Student: The target is ArsR, a bacterial regulatory protein from Thiomonas: MTPAPQIFANTLATTDQAQEGDALEAVFQEAAELFAALACPTRLQIVCQLRHGDQTVHGLVDCIDSSQPNISGHLRLLRQAGIVRRERSGRQVTYRLSSTLADALCAAVCIVN

The starting nanobody, numbered sequentially along its chain, is: EVQLVESGGGLVQPGGSLRLSCAASGFTIGDYTMSWVRQAPGKGLEWIGRISRMGTTKYNPSLKSLVTISRDNSKNTLYLQMNSLRAEDTATYYCYRIEHIIFRLIVKEIIWGQGTTVTVSS

Predicted starting complex, target first:
């Protein structure tokens, strides 16, 4: 369903710049946070590997010249930024790419492929 | 159905503290930027602050020392802590969700709550 009807919604849409300014500024804040999360060679490599399919931490360690604790730490940062998701499959934890913007950026620049 | 329901308003004495809640349903609150705004009787809207998906907060500079925004993703709830309340803080308080299309740097949608009224009076 589209946004629920709110008595207040029509009033806000017509005249007040405070909410409009907040909403516009917030989009740039979110974009900046995504770019900051990607501003690391190892995290870019992780994102590019995940474009090819879901991976465990061990799978990523096999593909990227880095230690398991370092990969796990980077995955935590990427998850906090909303770029990857953790999913349990049986006893294994896998990671998948969950950001359309991160996917598009990696595709556009081809940094590690 | 996407909904935001504010609660926790009421009568409070000057100098008191109050925590407002904004319970979300139909979406996961941690996936969006969430904001608070207030409207005093007969006045326009005054922005209070926001919390980003990463948890980064920003506040109206005139209110920064008096308010704190937080969220509890396990309860799918946004909070506004207000301290040292004054009569001029009497207002209806609203939360709202901002959805962006980040790839195009635009705002897609804003969803509002119903509001909760705070009265600061002796």
């Amino acid at each position: 369903m589209t946004p629920a009807p709110q008595i207040f919604a029509n009033t806000l849409a017509t005249t007040d710049q405070a909410q409009e300014g907040d909403a516009l500024e917030a989009v740039f804040q979110e974009a900046a946070e995504l770019f900051a999360a990607l501003a690391c060679p190892t995290r870019l490599q992780i994102v590019c590997q995940l474009r090819h399919g879901d991976q465990t931490v061990h799978g990523l360690v096999d593909c990227i010249d880095s230690s398991q604790p370092n990969i796990s730490g980077h995955l935590r940062l990427l998850r906090q930024a909303g770029i990857v998701r953790r999913e349990r499959s049986g006893r294994q934890v896998t990671y998948r790419l969950s950001s359309t913007l991160a996917d598009a950026l990696c595709a556009a620049v081809c940094i590690v492929n | 159905e996407v909904q935001l329901v504010e609660s926790g308003g009421g009568l409070v004495q000057p100098g008191g503290s109050l925590r407002l809640s904004c319970a979300a349903s139909g979406f996961t609150i941690g996936d969006y930027t969430m904001s608070w705004v207030r409207q005093a009787p007969g006045k326009g809207l005054e922005w209070i602050g926001r919390i980003s998906r990463m948890g980064t907060t920003k506040y109206n500079p005139s209110l920064k020392s008096l308010v704190t925004i937080s969220r509890d993703n396990s309860k799918n709830t946004l909070y506004l802590q207000m301290n040292s309340l004054r009569a001029e803080d009497t207002a209806t308080y609203y939360c709202y969700r901002i959805e962006h299309i980040i790839f195009r740097l635009i705002v897609k949608e804003i969803i509002w709550g119903q509001g909760t009224t705070v009265t600061v009076s002796s």

All structures and outcomes here are computed predictions, not measurements, and real binding may differ.

Does Y96->D/E109->F make the binder–target association less stable?

Tutor: Yes, association is predicted to become less stable. In the binder's CDR3, Y96 rests against target Q19 and hydrogen-bonds to target D22, while E109 has no steady contact. The mutant cannot be placed reliably. An aspartate near D22 might be repelled, but the two mutations cannot be judged separately. The starting design remains our reference.

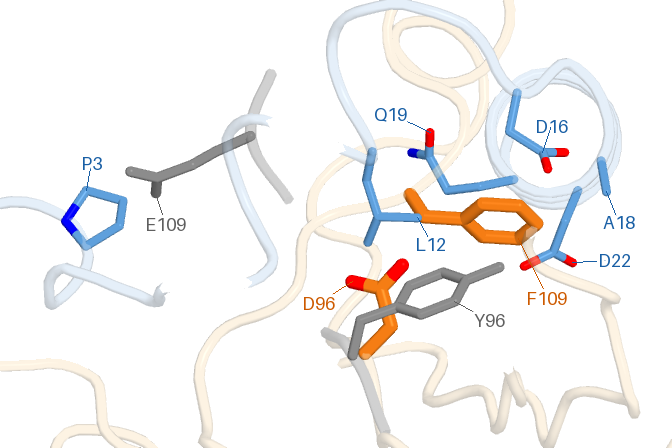
Y96->D/E109->F laid onto the reference pose near target P3, L12, D16, A18, Q19 and D22, with old side chains gray, new ones orange and target residues blue. Here and below, any dashes link polar atoms that lie close in one sampled model; only those that persist from model to model count as bonds in the text.

Student: Does the I98->L mutant represent an improvement in binding to the target?

Tutor: Yes, a predicted improvement, and it becomes the reference. Both side chains at this CDR3 position sit against target A23, and binder H100 loses a hydrogen bond to the backbone of target V27. Leucine's branching may fit better beside the alanine, but the contacts do not explain the gain.

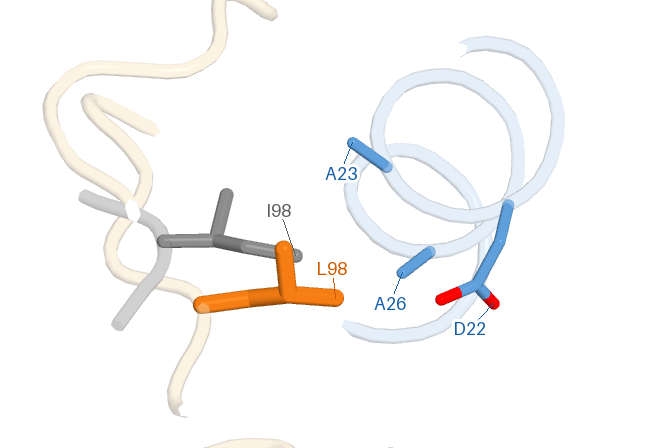
I98->L beside target D22, A23 and A26.

Student: Good or bad for binding: H100->Y/I111->W?

Tutor: Very bad, by the prediction. In CDR3, H100 lies across target A26, V27 and E30, hydrogen-bonding to E30 and the backbone of A23. Binder I111 has no consistent partner. No dependable arrangement emerges for the mutant; either larger ring could be responsible.

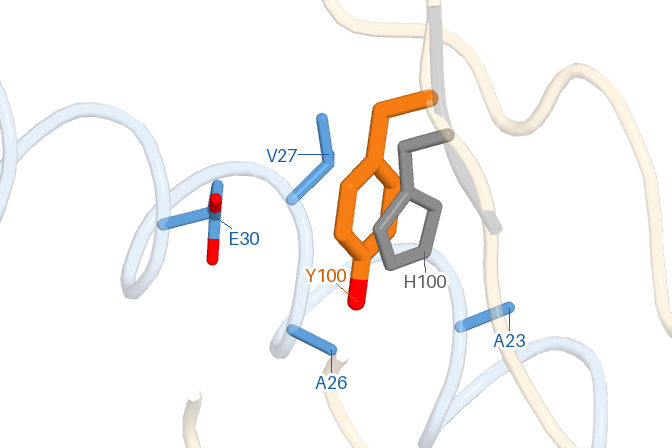
H100->Y with target A23, A26, V27 and E30.

Student: Would S35->R/T56->H leave the binder binding any differently from the reference?

Tutor: Yes, it is expected to bind much more weakly. S35 in CDR1 hydrogen-bonds to target D22, and T56 in CDR2 to target E33. The mutant's placement is uncertain. Arginine might seem a natural partner for an acid, but perhaps one or both sites only have room for a small side chain.

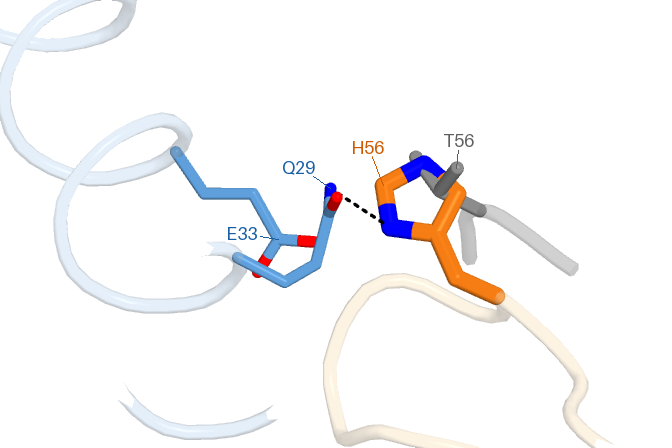
T56->H near target Q29 and E33.

Student: I wonder if you could help me understand the effect of I102->L on how well the binder recognises the target.

Tutor: Predicted recognition suffers, so the reference stands. I102 in CDR3 nestles against target E30, A31 and L101. With leucine, the complex is too uncertain to read contacts from, and why such a conservative mutation hurts here is unclear.

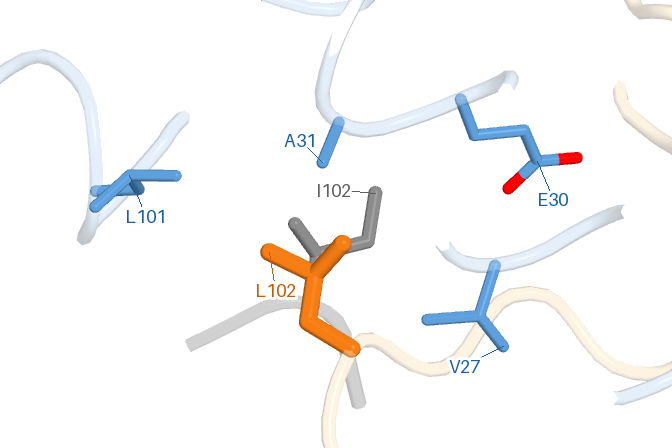
I102->L among target V27, E30, A31 and L101.

Student: Does R50->N make the association less stable?

Tutor: Yes, far less stable in the model. R50 in CDR2 forms salt bridges with target D22 and E25 and lies along E25 and A26. The mutant finds no convincing position. Asparagine is shorter and neutral, so it probably cannot complement this acidic stretch of helix.

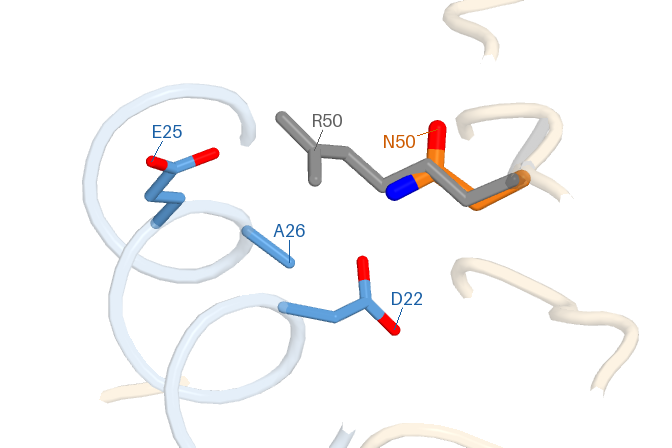
R50->N laid onto the reference pose, with target D22, E25 and A26.

Student: Is the F103->Q mutant an improvement in binding?

Tutor: Yes, a computed improvement, and it is carried forward. F103 in CDR3 leans on target L101, whereas glutamine only grazes target T100 and L101. Elsewhere, binder framework residue L45 gains contact with target F8. Removing the rigid ring may let the binder settle differently, though the local contacts offer no clear explanation.

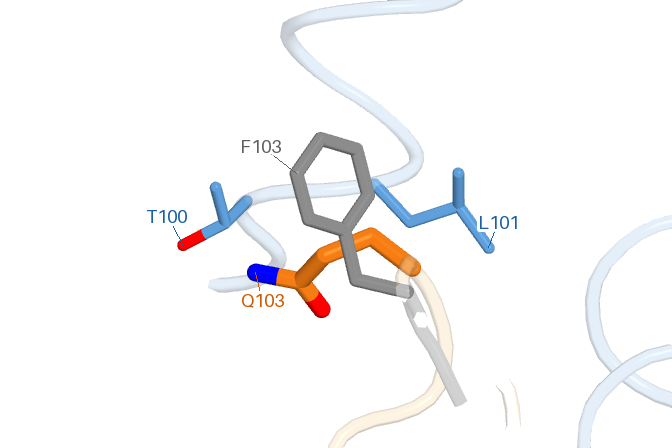
F103->Q beside target T100 and L101.

Student: Good or bad for binding: T33->I?

Tutor: Predicted to be very bad. T33 in CDR1 hydrogen-bonds to target E30, and the mutant yields no trustworthy complex. Isoleucine keeps threonine's branching but lacks its hydroxyl, so it plausibly puts a larger, greasy group where the carboxylate needs a donor.

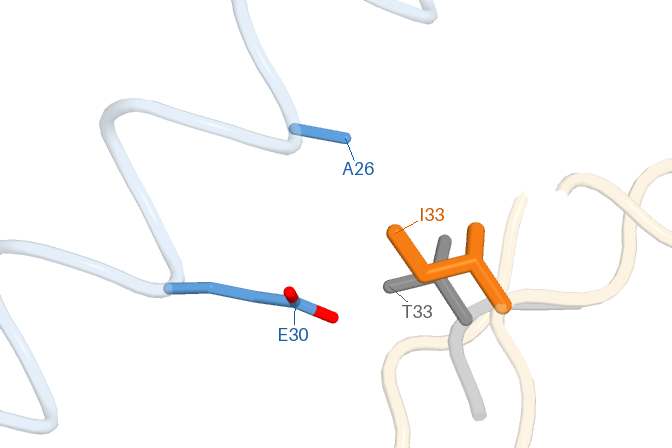
T33->I near target A26 and E30.

Student: Would I102->F bind any differently from the reference?

Tutor: Yes, much more weakly, according to the prediction. In the current reference, binder I102 sits against target E30 and A31. The mutant's contacts cannot be assigned with confidence, but a broad, rigid ring may be hard to accommodate against this helix.

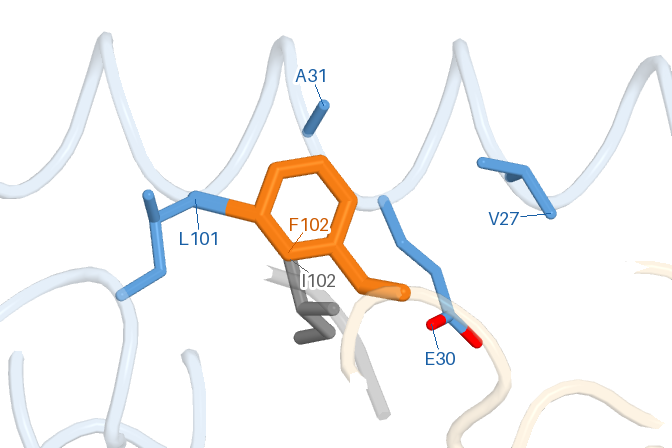
I102->F with target V27, E30, A31 and L101.

Student: Could you help me understand how S52->T/I102->L affects recognition?

Tutor: Modelled recognition improves, and both mutations enter the reference. In CDR2, T52 keeps serine's hydrogen bond to target E33 and adds packing against it, presumably through the extra methyl group. Binder L102 touches target E30 and L101, where isoleucine touches E30 and A31. Since I102->L alone fares worse, it is tempting to credit threonine. However, that earlier mutant also has F103 in place of Q103, so neither contribution is isolated.

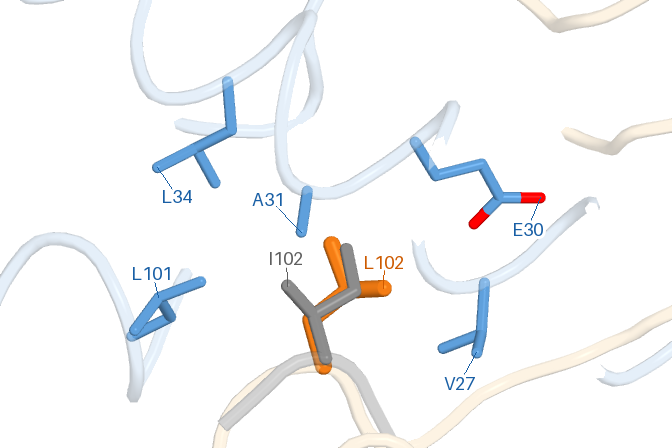
I102->L among target V27, E30, A31, L34 and L101.

Student: Does I101->D/Q103->M make the association less stable?

Tutor: No, it is predicted to become more stable, making this the new reference. Binder position 101 has no lasting contact before or after. Binder Q103 by now rests against target T100 and L101, and methionine extends that contact to A104. The binder shifts, losing the hydrogen bond from its H100 to the target A23 backbone and the contact of its W112 with target F8. A flexible, nonpolar chain may suit this largely hydrophobic patch, although D101 could contribute indirectly.

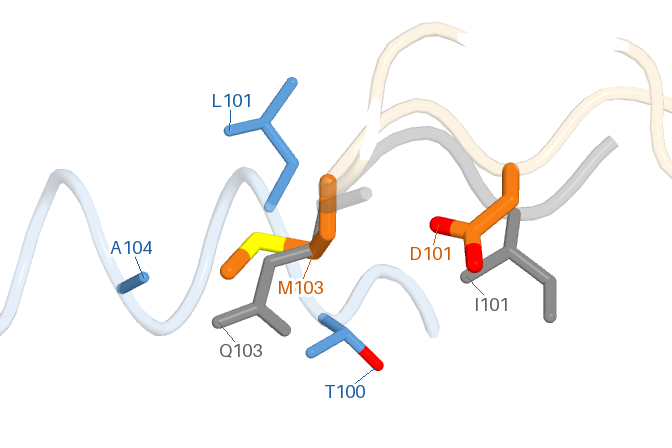
I101->D/Q103->M with target T100, L101 and A104.

Student: Does R50->L/L98->R represent an improvement in binding?

Tutor: No, a large predicted regression. Binder L50 only brushes target A26, and the salt bridges to target D22 and E25 vanish. Binder R98 still contacts target A23 but does not replace them. As the binder moves, its S35 and W47 lose their hydrogen bonds to target D22, and its Y96 leaves target Q19. New contacts with target L12 and Q29 apparently do not compensate. Together with R50->N, this suggests that the positive charge has to be in a particular place.

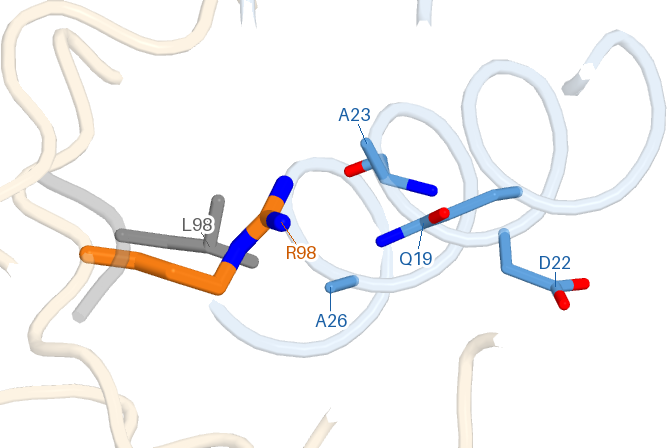
L98->R near target Q19, D22, A23 and A26.

Student: Good or bad for binding: R53->Y?

Tutor: Very bad, as modelled. R53 in CDR2 hydrogen-bonds to the backbone of target Q80 and rests on A81. Tyrosine keeps the A81 contact but lies against target E30 and bonds to its backbone instead. Binder M54 also loses its backbone hydrogen bond with target Q80, while binder H100 regains its bond to target A23. Losing the hold on Q80 may be part of the cost.

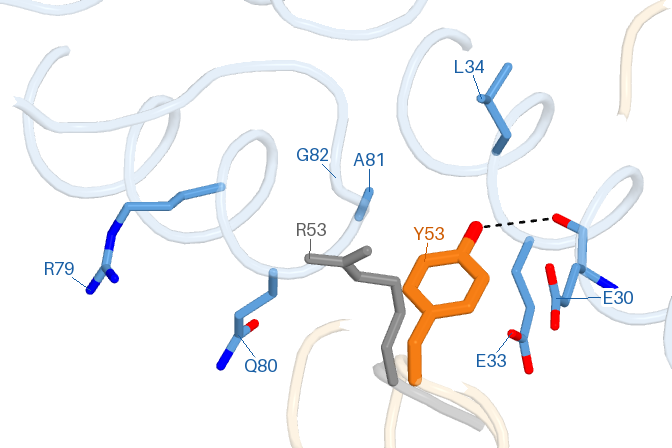
R53->Y with target E30, E33, L34 and R79 to G82.

Student: Would L102->W leave the binder binding any differently from the reference?

Tutor: Yes, it is expected to bind more weakly. Tryptophan keeps leucine's present contacts with target E30 and A31 and adds L101. But the binder shifts: its M103 parts from target T100 and A104, and its L105 from target F28. The bulky ring seems to gain contact at its neighbours' expense.

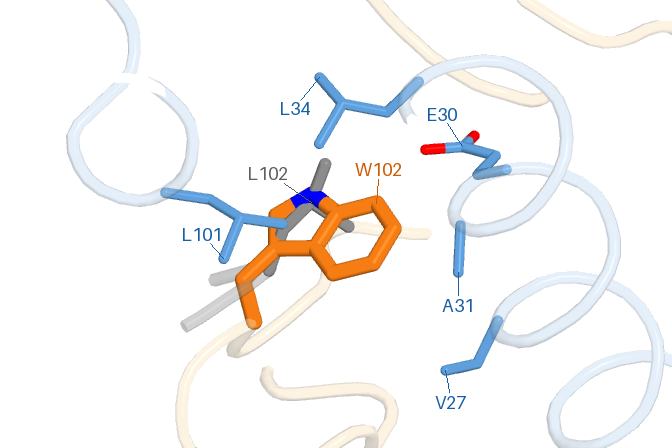
L102->W among target V27, E30, A31, L34 and L101.

Student: I wonder what H100->Y on its own does to recognition.

Tutor: Recognition suffers in the prediction. Tyrosine covers target A26, V27 and E30 just as histidine does, and binder L102 gains contact with target L101, but the hydrogen bond to E30 disappears. Histidine's compact ring probably positions a donor where tyrosine's more distant hydroxyl cannot.

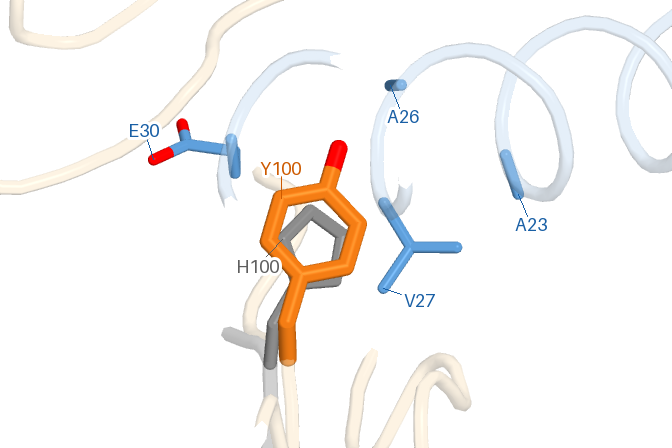
H100->Y beside target A23, A26, V27 and E30.

Student: Does R53->Y/I111->S make the association less stable?

Tutor: Yes, computed stability falls. Binder Y53 contacts target E30 and A81 and bonds to the A81 backbone, while binder positions 53 and 54 again lose their hydrogen bonds to target Q80. Binder Y94 gains contact with target F8, and binder H100 bonds to the target A23 backbone. The setback is smaller than with R53->Y alone, but neither I111 nor S111 steadily touches the target, so any cushioning is presumably indirect.

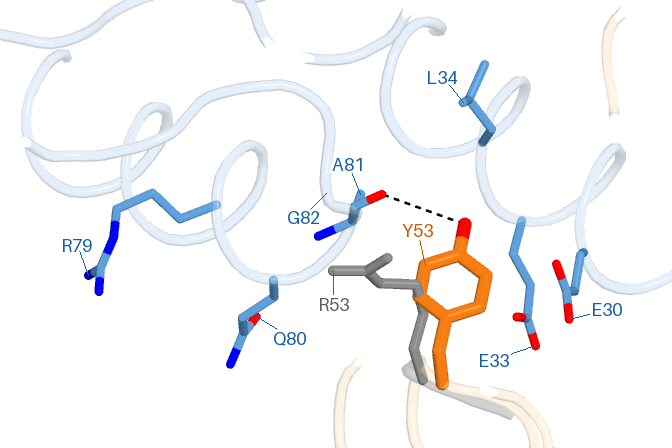
R53->Y near target E30, E33, L34 and R79 to G82.

Student: Is the R53->Q mutant an improvement in binding?

Tutor: No, a predicted regression. Glutamine merely skims target E30, Q80, A81 and G82, without arginine's hydrogen bond to the Q80 backbone. Binder H100 recovers its bond to target A23, apparently to little benefit. Glutamine is polar but may lack the necessary reach.

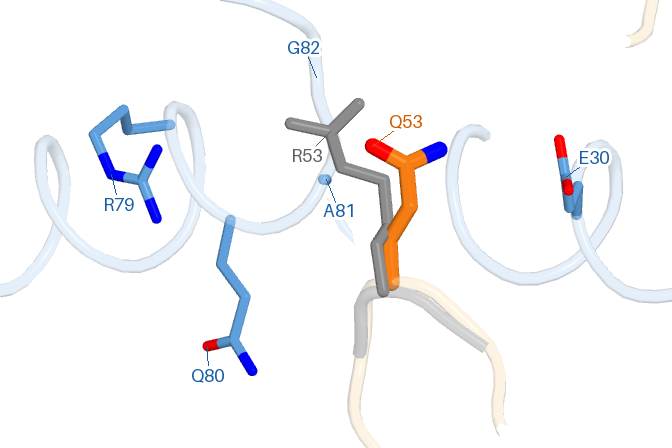
R53->Q with target E30 and R79 to G82.

Student: Which design comes out best overall?

Tutor: The reference established by I101->D/Q103->M, which is predicted to bind far better than the start and has a confidently modelled interface. Relative to the start it carries S52->T/I98->L/I101->D/I102->L/F103->M.

Its sequence is: EVQLVESGGGLVQPGGSLRLSCAASGFTIGDYTMSWVRQAPGKGLEWIGRITRMGTTKYNPSLKSLVTISRDNSKNTLYLQMNSLRAEDTATYYCYRLEHDLMRLIVKEIIWGQGTTVTVSS

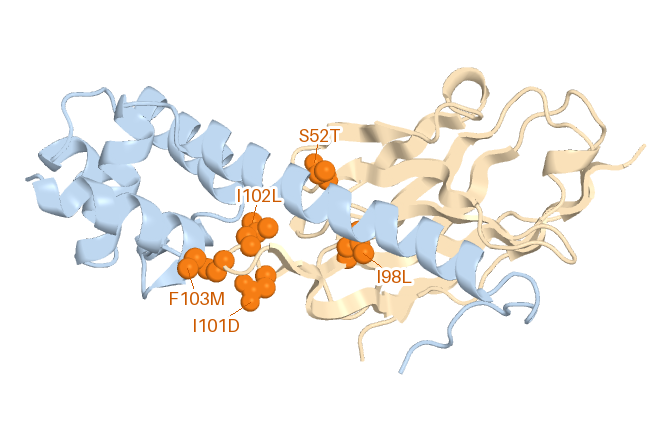
The whole final complex, with the target pale blue, the binder pale orange and side chains that differ from the start as orange spheres.

Student: What does this target want from a binder?

Tutor: The predictions favor well-placed partners for the acids along its helix. Binder R50 pairs with target D22 and E25, supported by binder K58 at E25 and by binder S35, W47 and Y96 at D22. Binder T33 and H100 hydrogen-bond to target E30, and binder T52 and T56 to target E33. Nearby, the long donor side chain of binder R53 holds target Q80 together with binder M54.

In CDR3 they favor moderately sized nonpolar side chains: L98 against target A23, L102 against target E30 and A31, and M103 against target T100, L101 and A104. The support for binder T52, D101, L102 and M103 comes only from paired mutations, and L102 depends on its context.

They argue against replacing the binder's arginines at 50 and 53, giving up the hydrogen bonds from 33 and 100, or putting an aromatic ring at 102. Extra packing is favored mainly when the salt bridges and side-chain hydrogen bonds to the target's acids stay in place.